Minibinder design against a Megasphaera N-acetylmuramoyl-L-alanine amidase

This site asks one small protein to match two kinds of surface. One is a greasy helix rich in leucine and alanine. The other is a helix and its neighbouring loops, where nonpolar side chains mingle with arginine, asparagine and hydroxyl groups. The target is the N-acetylmuramoyl-L-alanine amidase of Megasphaera, and the binder has 69 residues in three helices. All structures and binding effects here are predicted by computation, not measured in the laboratory.

Target sequence: MKTKKMISALALTVCLALGMTTGSFASPVSEEGAAYTTGVASVDQHMDAAAKARAKAAKASKKDGKMKKDQSGKTEAATPGTTSTAARMTAVASVPRSAKPAGARGVMRNYNPVTDAAPAEPMAVKETHFQFRETLLLRPKTDMIVIHHVGIPDGDTSAAAIHRAHLANGWAGIGYHYVIRKDGTIERGRPLATVGAHAEGQNYHTVGINVTGNFEKEIPTPAQIHSLEGLVAWICKTYSIVPGPSTIVGHRDVNSTDCPGRNLYSLLPQIRKDVARKLNGMDSSYEDKLKKTNFLKMSRKEREAIIMQGASVL

Starting binder: MLTPEIQADLNLAFIKFYKAVEDNPELRKEGDKLFYIFKKKLRKVKNPEERAKLVKRFISALETFIKML

Predicted structure:
């Protein structure tokens, strides 16, 4: 009843903006005429450019940036999952049986979910099973993690909302590998081993993590930081990444943007230290490397890249 | 073709919409349908200034609709 009135209002809104009648919407087609190819510009970079152009207009957020930590448990009802075209993966046998060898640079290899999947994460990840409008590519190299926020709108934005918005904008779907909600829930974006679409010029060698919120205006919740540190530590272990200022970066470190916002960005030095400490607990051989490091002889930046014994006690 | 700034503004408007209707499957599907039609119509407008004006009108209308939710 109310929904039917809102559907009519939405259709009228679009018709008026386009100078059309509502009858023009008879055919529900979701196929895009412009398929997004791998390597198109990062969505976040586009959003940040617009935010800069509208620097003063940011106060007009209708959602109002009330960023209280909200413990309303996310009620993930039975999402109707992405459309089950069923034909999306006709049969693994009909796909090229041998996924192309991983690691060959410059070769555009399709991601094969049977043979190319990354190891399962040790913490809970809310699977989304998104359908992408392009075949995703296998990432040939992984040596860096890029931290993002949503920015505008502020508050708690789901991976599903981002995915639909990216599709509506003509892109393949969500460009991040993970979204971390305000309550710390980790939601799946792209499969971890795939090429992302989150940082222009960096997507072929990076994992993109979106921490939802506007961290120019709010601070990350403790739950978000806990989930981020655990997830990043595991990614570093999985890909043999040494945590540091060149490997765990904010989006602003590699592109012209304010992402991930000053309040998250300022935490990255401590996050790197905490991640290094967590890795030491996961792998005793990594601990031997840390013990051989003389922190007093290192530069301030080098010490910040390597967690000191007891620095994470606080 | 849209400038990067206008493309990003359009994406922000779509994120606002899908966040606002996340718990309403019928409204989500209607958005999917209507926004596809909008993009098709937008491609037919060749003049860059008219494309930009059309997108700005659409964003304004969509944001007005979101406020009614």
């Amino acid at each position: 009843m109310k929904t039917k009135k809102m559907i009519s209002a939405l259709a009228l809104t679009v018709c008026l903006a386009l100078g059309m009648t509502t009858g023009s919407f008879a055919s529900p087609v979701s196929e895009e005429g412009a398929a997004y190819t791998t390597g198109v510009a990062s969505v976040d970079q586009h959003m940040d450019a617009a935010a800069k152009a509208r620097a003063k207009a940011a106060k007009a957020s209708k959602k109002d940036g009330k960023m209280k930590k909200d413990q309303s448990g996310k009620t993930e009802a039975a999402t109707p999952g992405t459309t089950s075209t069923a034909a999306r993966m006709t049969a693994v046998a009909s796909v090229p049986r041998s996924a192309k060898p991983a690691g060959a640079r410059g070769v555009m290899r399709n991601y094969n979910p049977v043979t190319d999947a990354a190891p399962a994460e040790p913490m809970a990840v809310k699977e989304t099973h998104f359908q992408f409008r392009e075949t995703l590519l296998l990432r040939p190299k992984t040596d860096m993690i890029v931290i993002h926020h949503v920015g505008i709108p502020d508050g708690d934005t789901s991976a599903a909302a981002i995915h639909r918005a990216h599709l509506a904008n003509g892109w393949a779907g969500i460009g991040y590998h993970y979204v971390i909600r305000k309550d710390g829930t980790i939601e799946r974006g792209r499969p971890l081993a795939t090429v992302g679409a989150h940082a222009e010029g960096q997507n072929y060698h990076t994992v993109g993590i979106n921490v939802t919120g506007n961290f120019e205006k709010e601070i990350p919740t403790p739950a978000q930081i806990h989930s981020l540190e655990g997830l990043v530590a595991w990614i570093c272990k999985t890909y043999s990444i040494v945590p540091g200022p060149s490997t765990i970066v904010g989006h602003r470190d590699v592109n012209s943007t304010d992402c991930p916002g000053r309040n998250l960005y300022s935490l990255l030095p401590q996050i790197r230290k905490d991640v290094a400490r967590k890795l030491n607990g996961m792998d005793s051989s990594y601990e031997d490397k840390l013990k051989k490091t003389n922190f007093l002889k290192m530069s301030r930046k080098e010490r910040e890249a390597i967690i000191m014994q007891g620095a994470s006690v606080l | 073709m849209l400038t990067p700034e206008i493309q990003a503004d359009l994406n922000l408007a779509f994120i606002k919409f899908y966040k606002a209707v996340e718990d309403n499957p019928e409204l989500r599907k209607e958005g999917d349908k209507l926004f596809y039609i909008f993009k098709k119509k937008l491609r037919k407008v060749k003049n860059p200034e008219e494309r930009a004006k059309l997108v700005k009108r659409f964003i304004s209308a969509l944001e007005t609709f979101i406020k009614m939710l």

Each design alters the template, meaning the best binder so far. Changes always refer to binder residues.

The first design combines Gln7Ile and Phe14Leu in helix 1. Gln7 hydrogen-bonds to target Asn169, and Phe14 rests on target Ala165, Ala168 and Asn169. Predicted affinity is far lower than the template's. The pose shifts, Ile7 finds no stable partner and Leu14 misses Ala168. Either loss could be responsible.

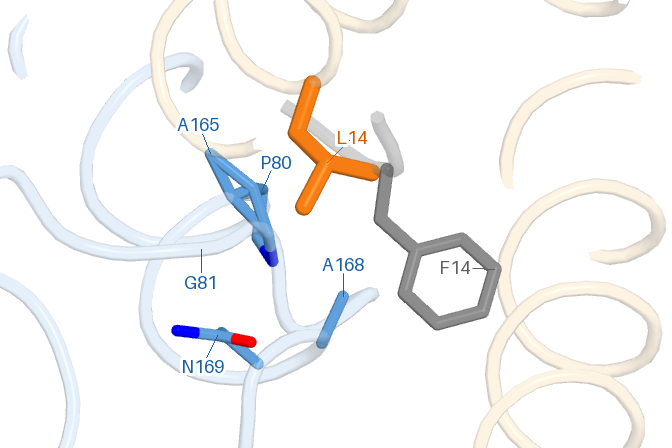
Phe14Leu near target Ala165, Ala168 and Asn169, with the old side chain gray, the new one orange and target residues blue. In every panel, a dashed line is a polar contact in that particular model; some don't hold up in repeat predictions, and the text doesn't count them.

Asp32Gln replaces a helix 2 carboxylate that forms a salt bridge with target Arg164. The variant is predicted to engage the target much more weakly, and no reliable pose emerges. The charge probably matters, especially as the binder's own Arg28 lies close to Arg164.

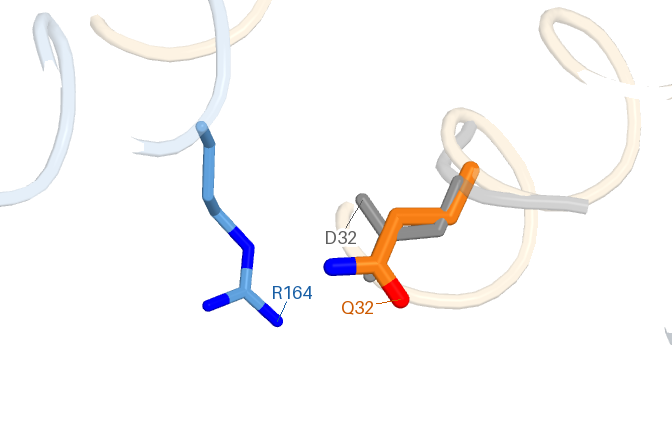
Asp32Gln, laid onto the template's pose, with target Arg164.

Leu34Ala shortens a helix 2 side chain lying against target Leu10, Ala11, Val14 and Phe25. The prediction is improved binding, so this becomes the template. Alanine keeps only Val14 and Phe25, but the pose shifts, bringing binder Tyr18 to target Ala168 and binder Lys19 to target Thr157. Leucine's branched end may have hindered that seating.

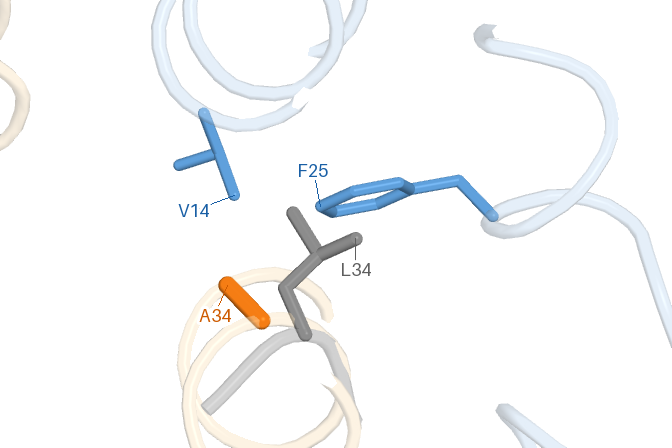
Leu34Ala with target Val14 and Phe25, the old binder laid onto the new pose.

Asp9Glu, Leu12Phe and Lys19Asn come together in helix 1. Asp9 has no stable partner, Leu12 touches target Ile152, and Lys19 meets target Pro153, Thr157 and the Asp154 backbone. Modelled stability of the complex is about unchanged, and the template stays. Glu9 remains free, Phe12 keeps Ile152 and Asn19 hydrogen-bonds to Thr157, while binder Tyr18 loses target Ala168. Gains and losses may cancel.

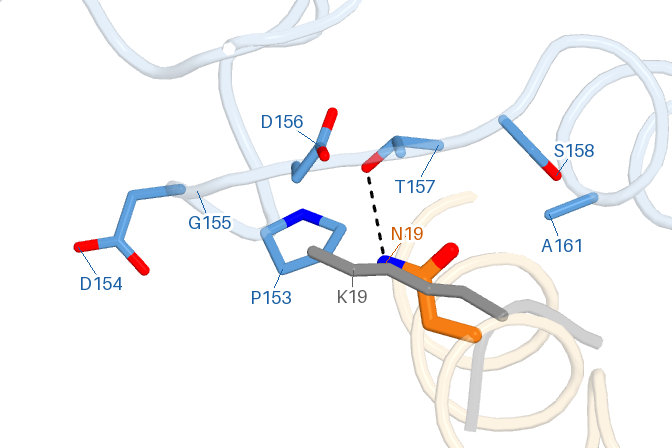
Lys19Asn beside the target loop from Pro153 to Ser158.

The next design pairs Ile15Phe, at a helix 1 residue touching target Pro153 and Ala165, with Ala34Asn, facing target Val14 and Phe25. It is predicted to be a far poorer binder and has no dependable pose. The ring may crowd position 15, or the short amide may suit its greasy surroundings badly.

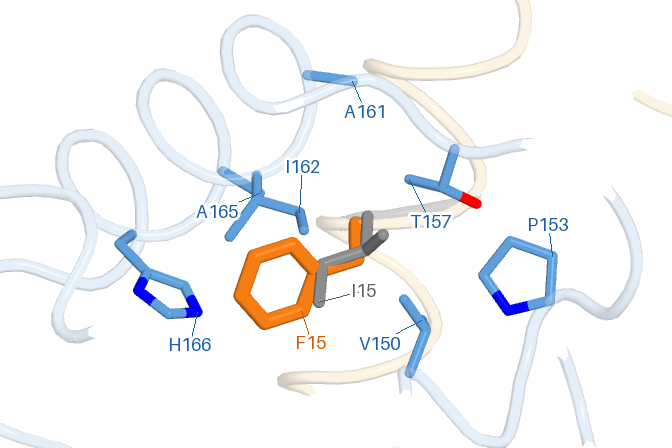
Ile15Phe, laid onto the template's pose, near target Val150, Pro153 and Ala165.

Asn11Gly, Lys39Tyr and Leu69Ser span the binder. Asn11 lies against target Trp171, Lys39 hydrogen-bonds to the backbone of target Ala168, and the terminal Leu69 touches target Met6. Computed affinity falls sharply, and no credible pose is found. Glycine can loosen a helix and serine gives up nonpolar surface, but no single change can be blamed.

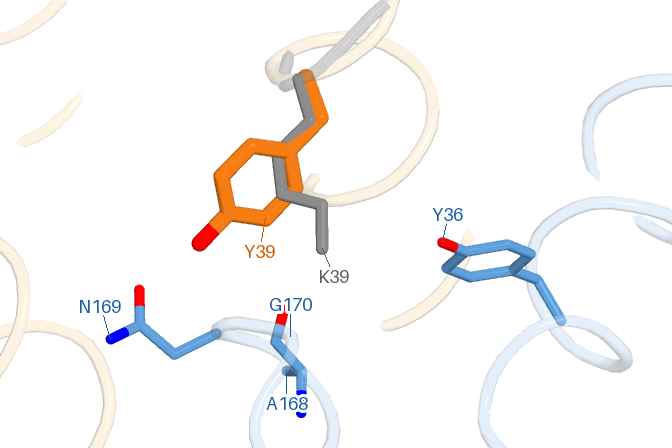
Lys39Tyr, laid onto the template's pose, near target Ala168, Asn169 and Gly170.

Asp23His alters a loop residue that touches target Ala51 and pairs with target Arg54, while Phe38Leu alters a helix 2 contact with target Leu18. The variant is expected to engage far less strongly, and its placement is uncertain. Losing the charge pair or the broad ring could each explain this.

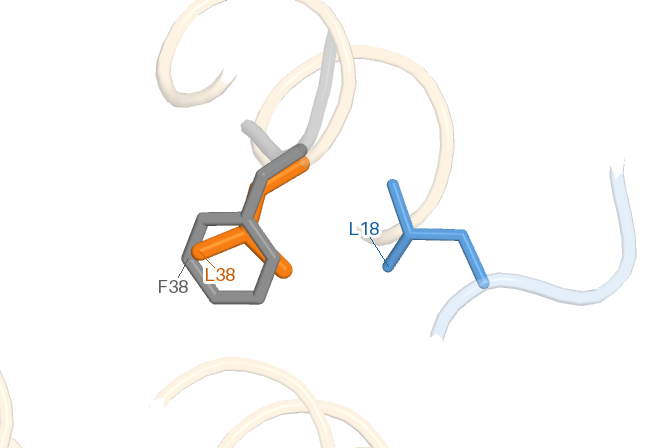
Phe38Leu, laid onto the template's pose, with target Leu18.

Gln7Met and Leu69Met put methionine near both ends. In this template Gln7 has no steady partner, and Leu69 touches target Met6. The model indicates much poorer binding, without a trustworthy pose. The contacts do not explain so large a drop.

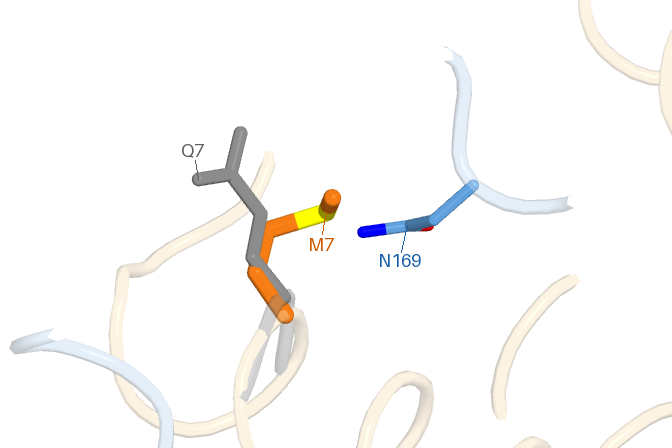
Gln7Met, laid onto the template's pose, near target Asn169.

Asn11Phe alone replaces the small amide beside target Trp171. It is predicted to destabilize the complex greatly, leaving no reliable pose. An aromatic neighbour for tryptophan looks attractive, but since the glycine-containing design also fares badly, this spot may need asparagine's size and polarity.

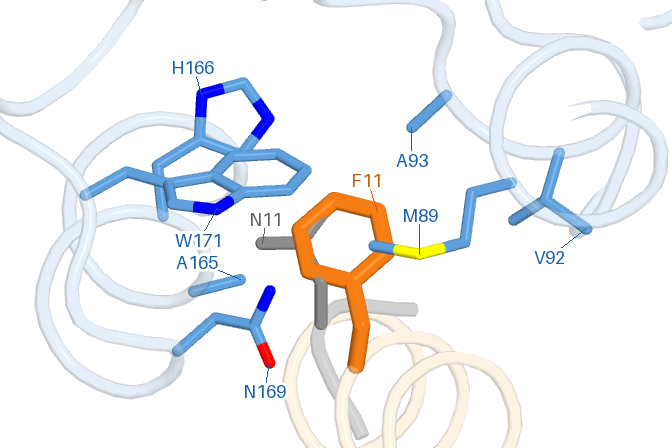
Asn11Phe near target His166, Asn169 and Trp171.

Glu30Val changes a helix 2 residue resting on target Ile7. The result is a far poorer binder in the prediction. Valine touches target Ile7, Leu10 and Phe25, and binder Phe58 gains target Leu18, though binder Lys19 loses target Pro153. The added packing does not explain the drop; valine's weak helix preference or the lost charge might.

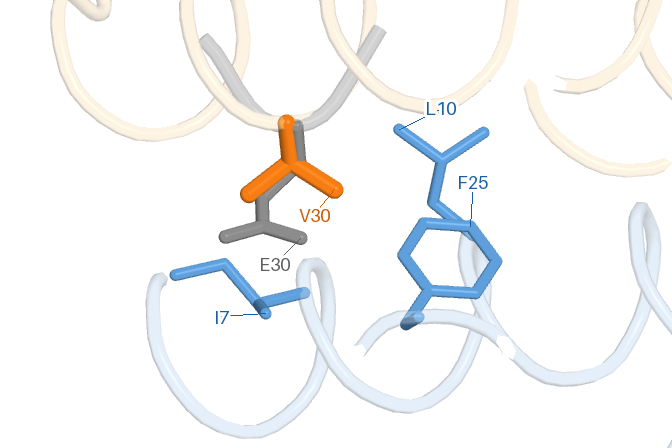
Glu30Val with target Ile7, Leu10 and Phe25.

Pro4Asn changes a helix 1 residue with no stable partner, and Ala34Gln revisits the contact with target Val14 and Phe25. Predicted affinity is higher, and both changes enter the template. Asn4 grazes target Arg88, while Gln34 lies along target Ala11 and Val14. In the shifted pose, binder Gln7 regains its hydrogen bond to target Asn169, and binder Ile15 trades target Pro153 for Val150 and Ile152. This reseating may be the benefit, though neither change is tested alone.

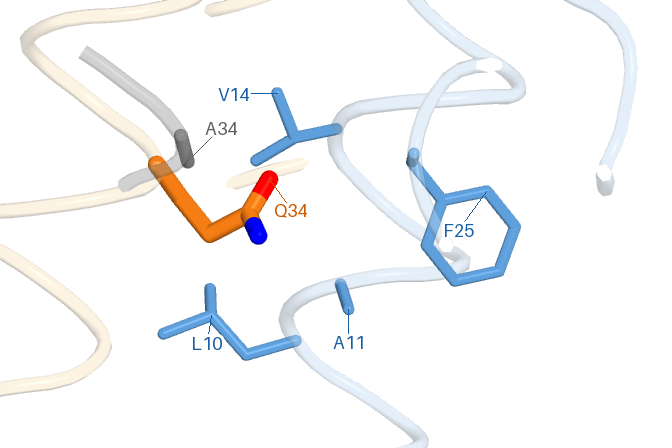
Ala34Gln near target Leu10, Ala11, Val14 and Phe25.

Leu12Phe and Tyr18Trp enlarge two helix 1 residues. Leu12 touches target Ile152, and Tyr18 covers target Ala161, Arg164 and Ala165. Modelled engagement is much weaker. The binder adopts a different pose in which neither ring holds a contact. Phe12 was tolerated on an earlier template, which casts suspicion on tryptophan without isolating it.

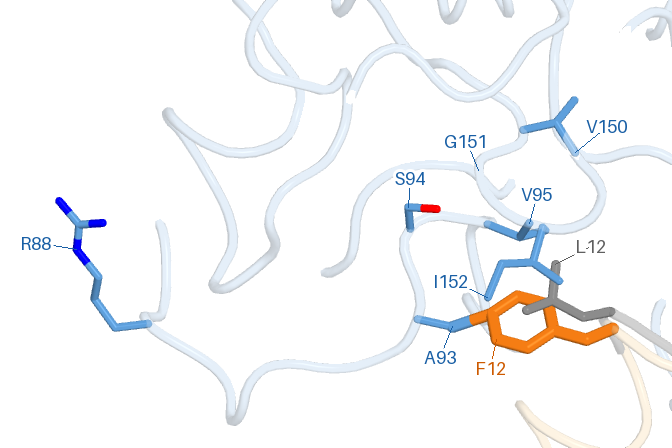
Leu12Phe near target Val150, Gly151 and Ile152.

Leu10Tyr changes a helix 1 residue that only brushes target Asn169. Binding is predicted to be far poorer. The binder sits differently, with Tyr10 against target Leu314. Leucine may support the binder's own helix packing in a way the larger, more polar tyrosine cannot.

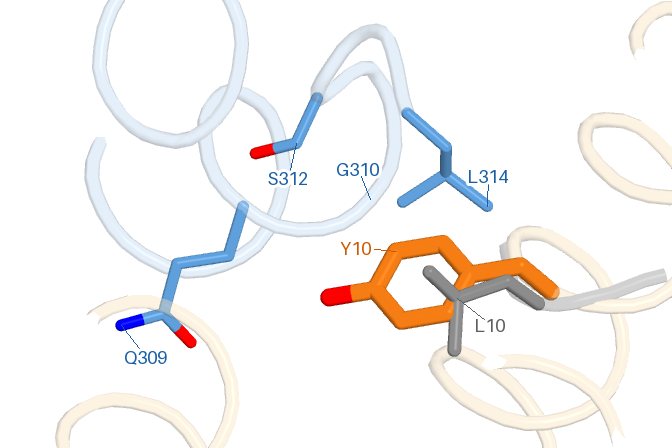
Leu10Tyr near target Ser312 and Leu314, the old binder laid onto the new pose.

Ala8Trp and Lys19His alter helix 1, where Ala8 touches target Arg88 and Lys19 touches target Gly155 and Thr157. The complex is computed to be about as stable as before, so the template stays. Trp8 reaches target Trp171 and His251, and His19 spreads over the target loop, hydrogen-bonding to Thr157. The pose shifts, however, and binder Gln7 and Asn11 lose target Asn169 and Trp171 respectively, perhaps offsetting the gains.

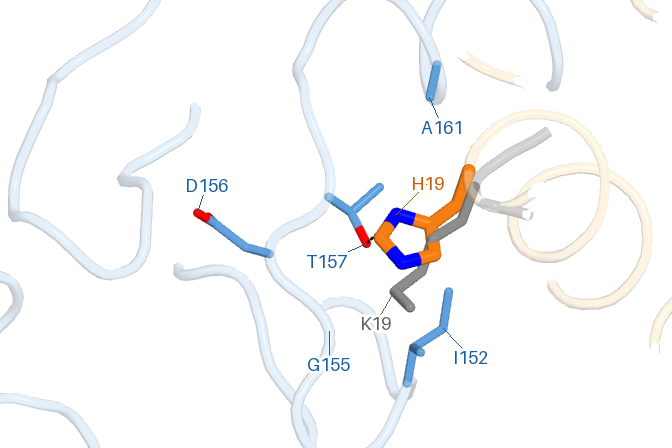
Lys19His with target Ile152, Gly155, Asp156 and Thr157.

Ile15Val trims a contact with target Val150, Ile152 and Ala165, and Arg57Glu reverses the charge of a helix 3 residue hydrogen-bonded to the backbone of target Ala17. The predicted binder is far poorer. The pose shifts, Val15 misses Val150 and Glu57 only skims Ala17. Both losses are plausible causes, since valine is shorter and glutamate cannot donate that hydrogen bond.

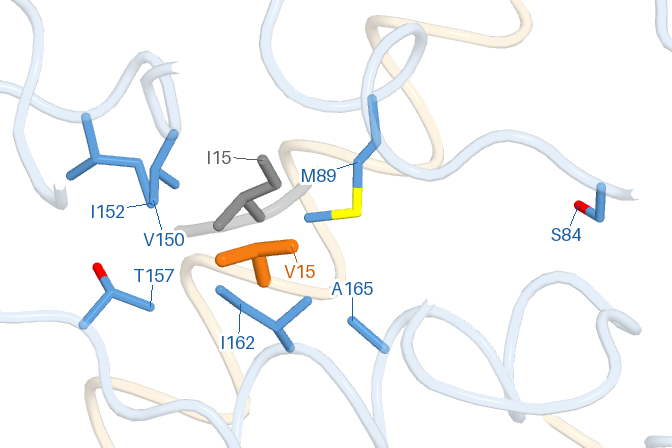
Ile15Val near target Val150, Ile152 and Ala165.

Lys19Gln, Ile37Lys and Met68Lys make up the next design. Lys19 touches target Gly155 and Thr157, Ile37 in helix 2 grazes target Leu18, and Met68 in helix 3 has no stable partner. Predicted affinity is higher, and all three changes are kept. The pose shifts and Gln19 hydrogen-bonds to Thr157, while the new lysines add no contacts. Asn19 and His19 make that bond too, in designs with no net gain, so it may not be the whole explanation.

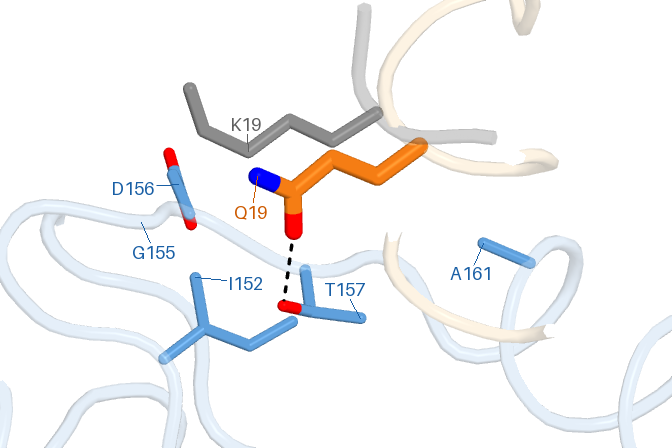
Lys19Gln near target Gly155, Asp156 and Thr157.

This last design is the best overall. It carries Pro4Asn, Lys19Gln, Leu34Gln, Ile37Lys and Met68Lys, and is predicted to bind far better than the starting binder, with a confidently modelled interface.

Final binder: MLTNEIQADLNLAFIKFYQAVEDNPELRKEGDKQFYKFKKKLRKVKNPEERAKLVKRFISALETFIKKL

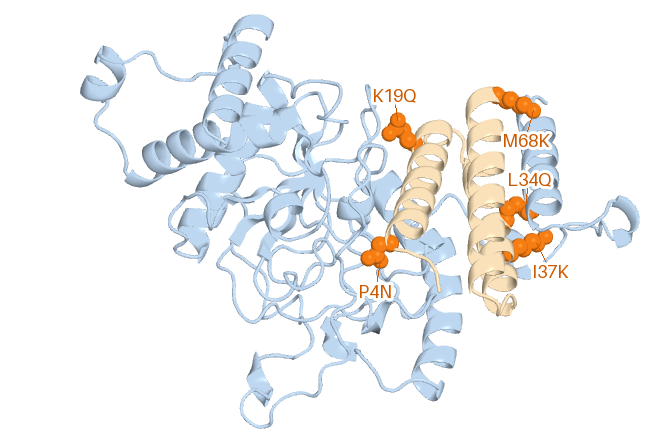
The final complex, with the target pale blue, the binder pale orange and side chains that differ from the start as orange spheres.

The predictions favor nonpolar cover for the target's greasy helix, from Met6 to Leu18, supplied by binder Phe17, Leu27, Phe38, Leu54, Phe58, Phe65 and Leu69. On the mixed surface, they favor binder Phe14 and Tyr18 over target Ala165 and its neighbours, with the medium-sized Ile15 against target Val150 and Ile152. Hydrogen bonds complete the fit, running from binder Gln7 and Lys39 to target Asn169, Gln19 to target Thr157, Glu22 to target Ser158, and Arg57 to target Ala17. Many of these positions are never varied alone.

Single changes give the firmest advice. They favor keeping binder Leu10, Asn11, Glu30 and Asp32, although the Asp32 salt bridge is absent from the final model's contacts. Position 34 does better with alanine than leucine, and accepts glutamine. The predictions argue against large rings at positions 10 and 11, valine at 30, neutralizing position 32, and treating extra contacts as a gain in themselves.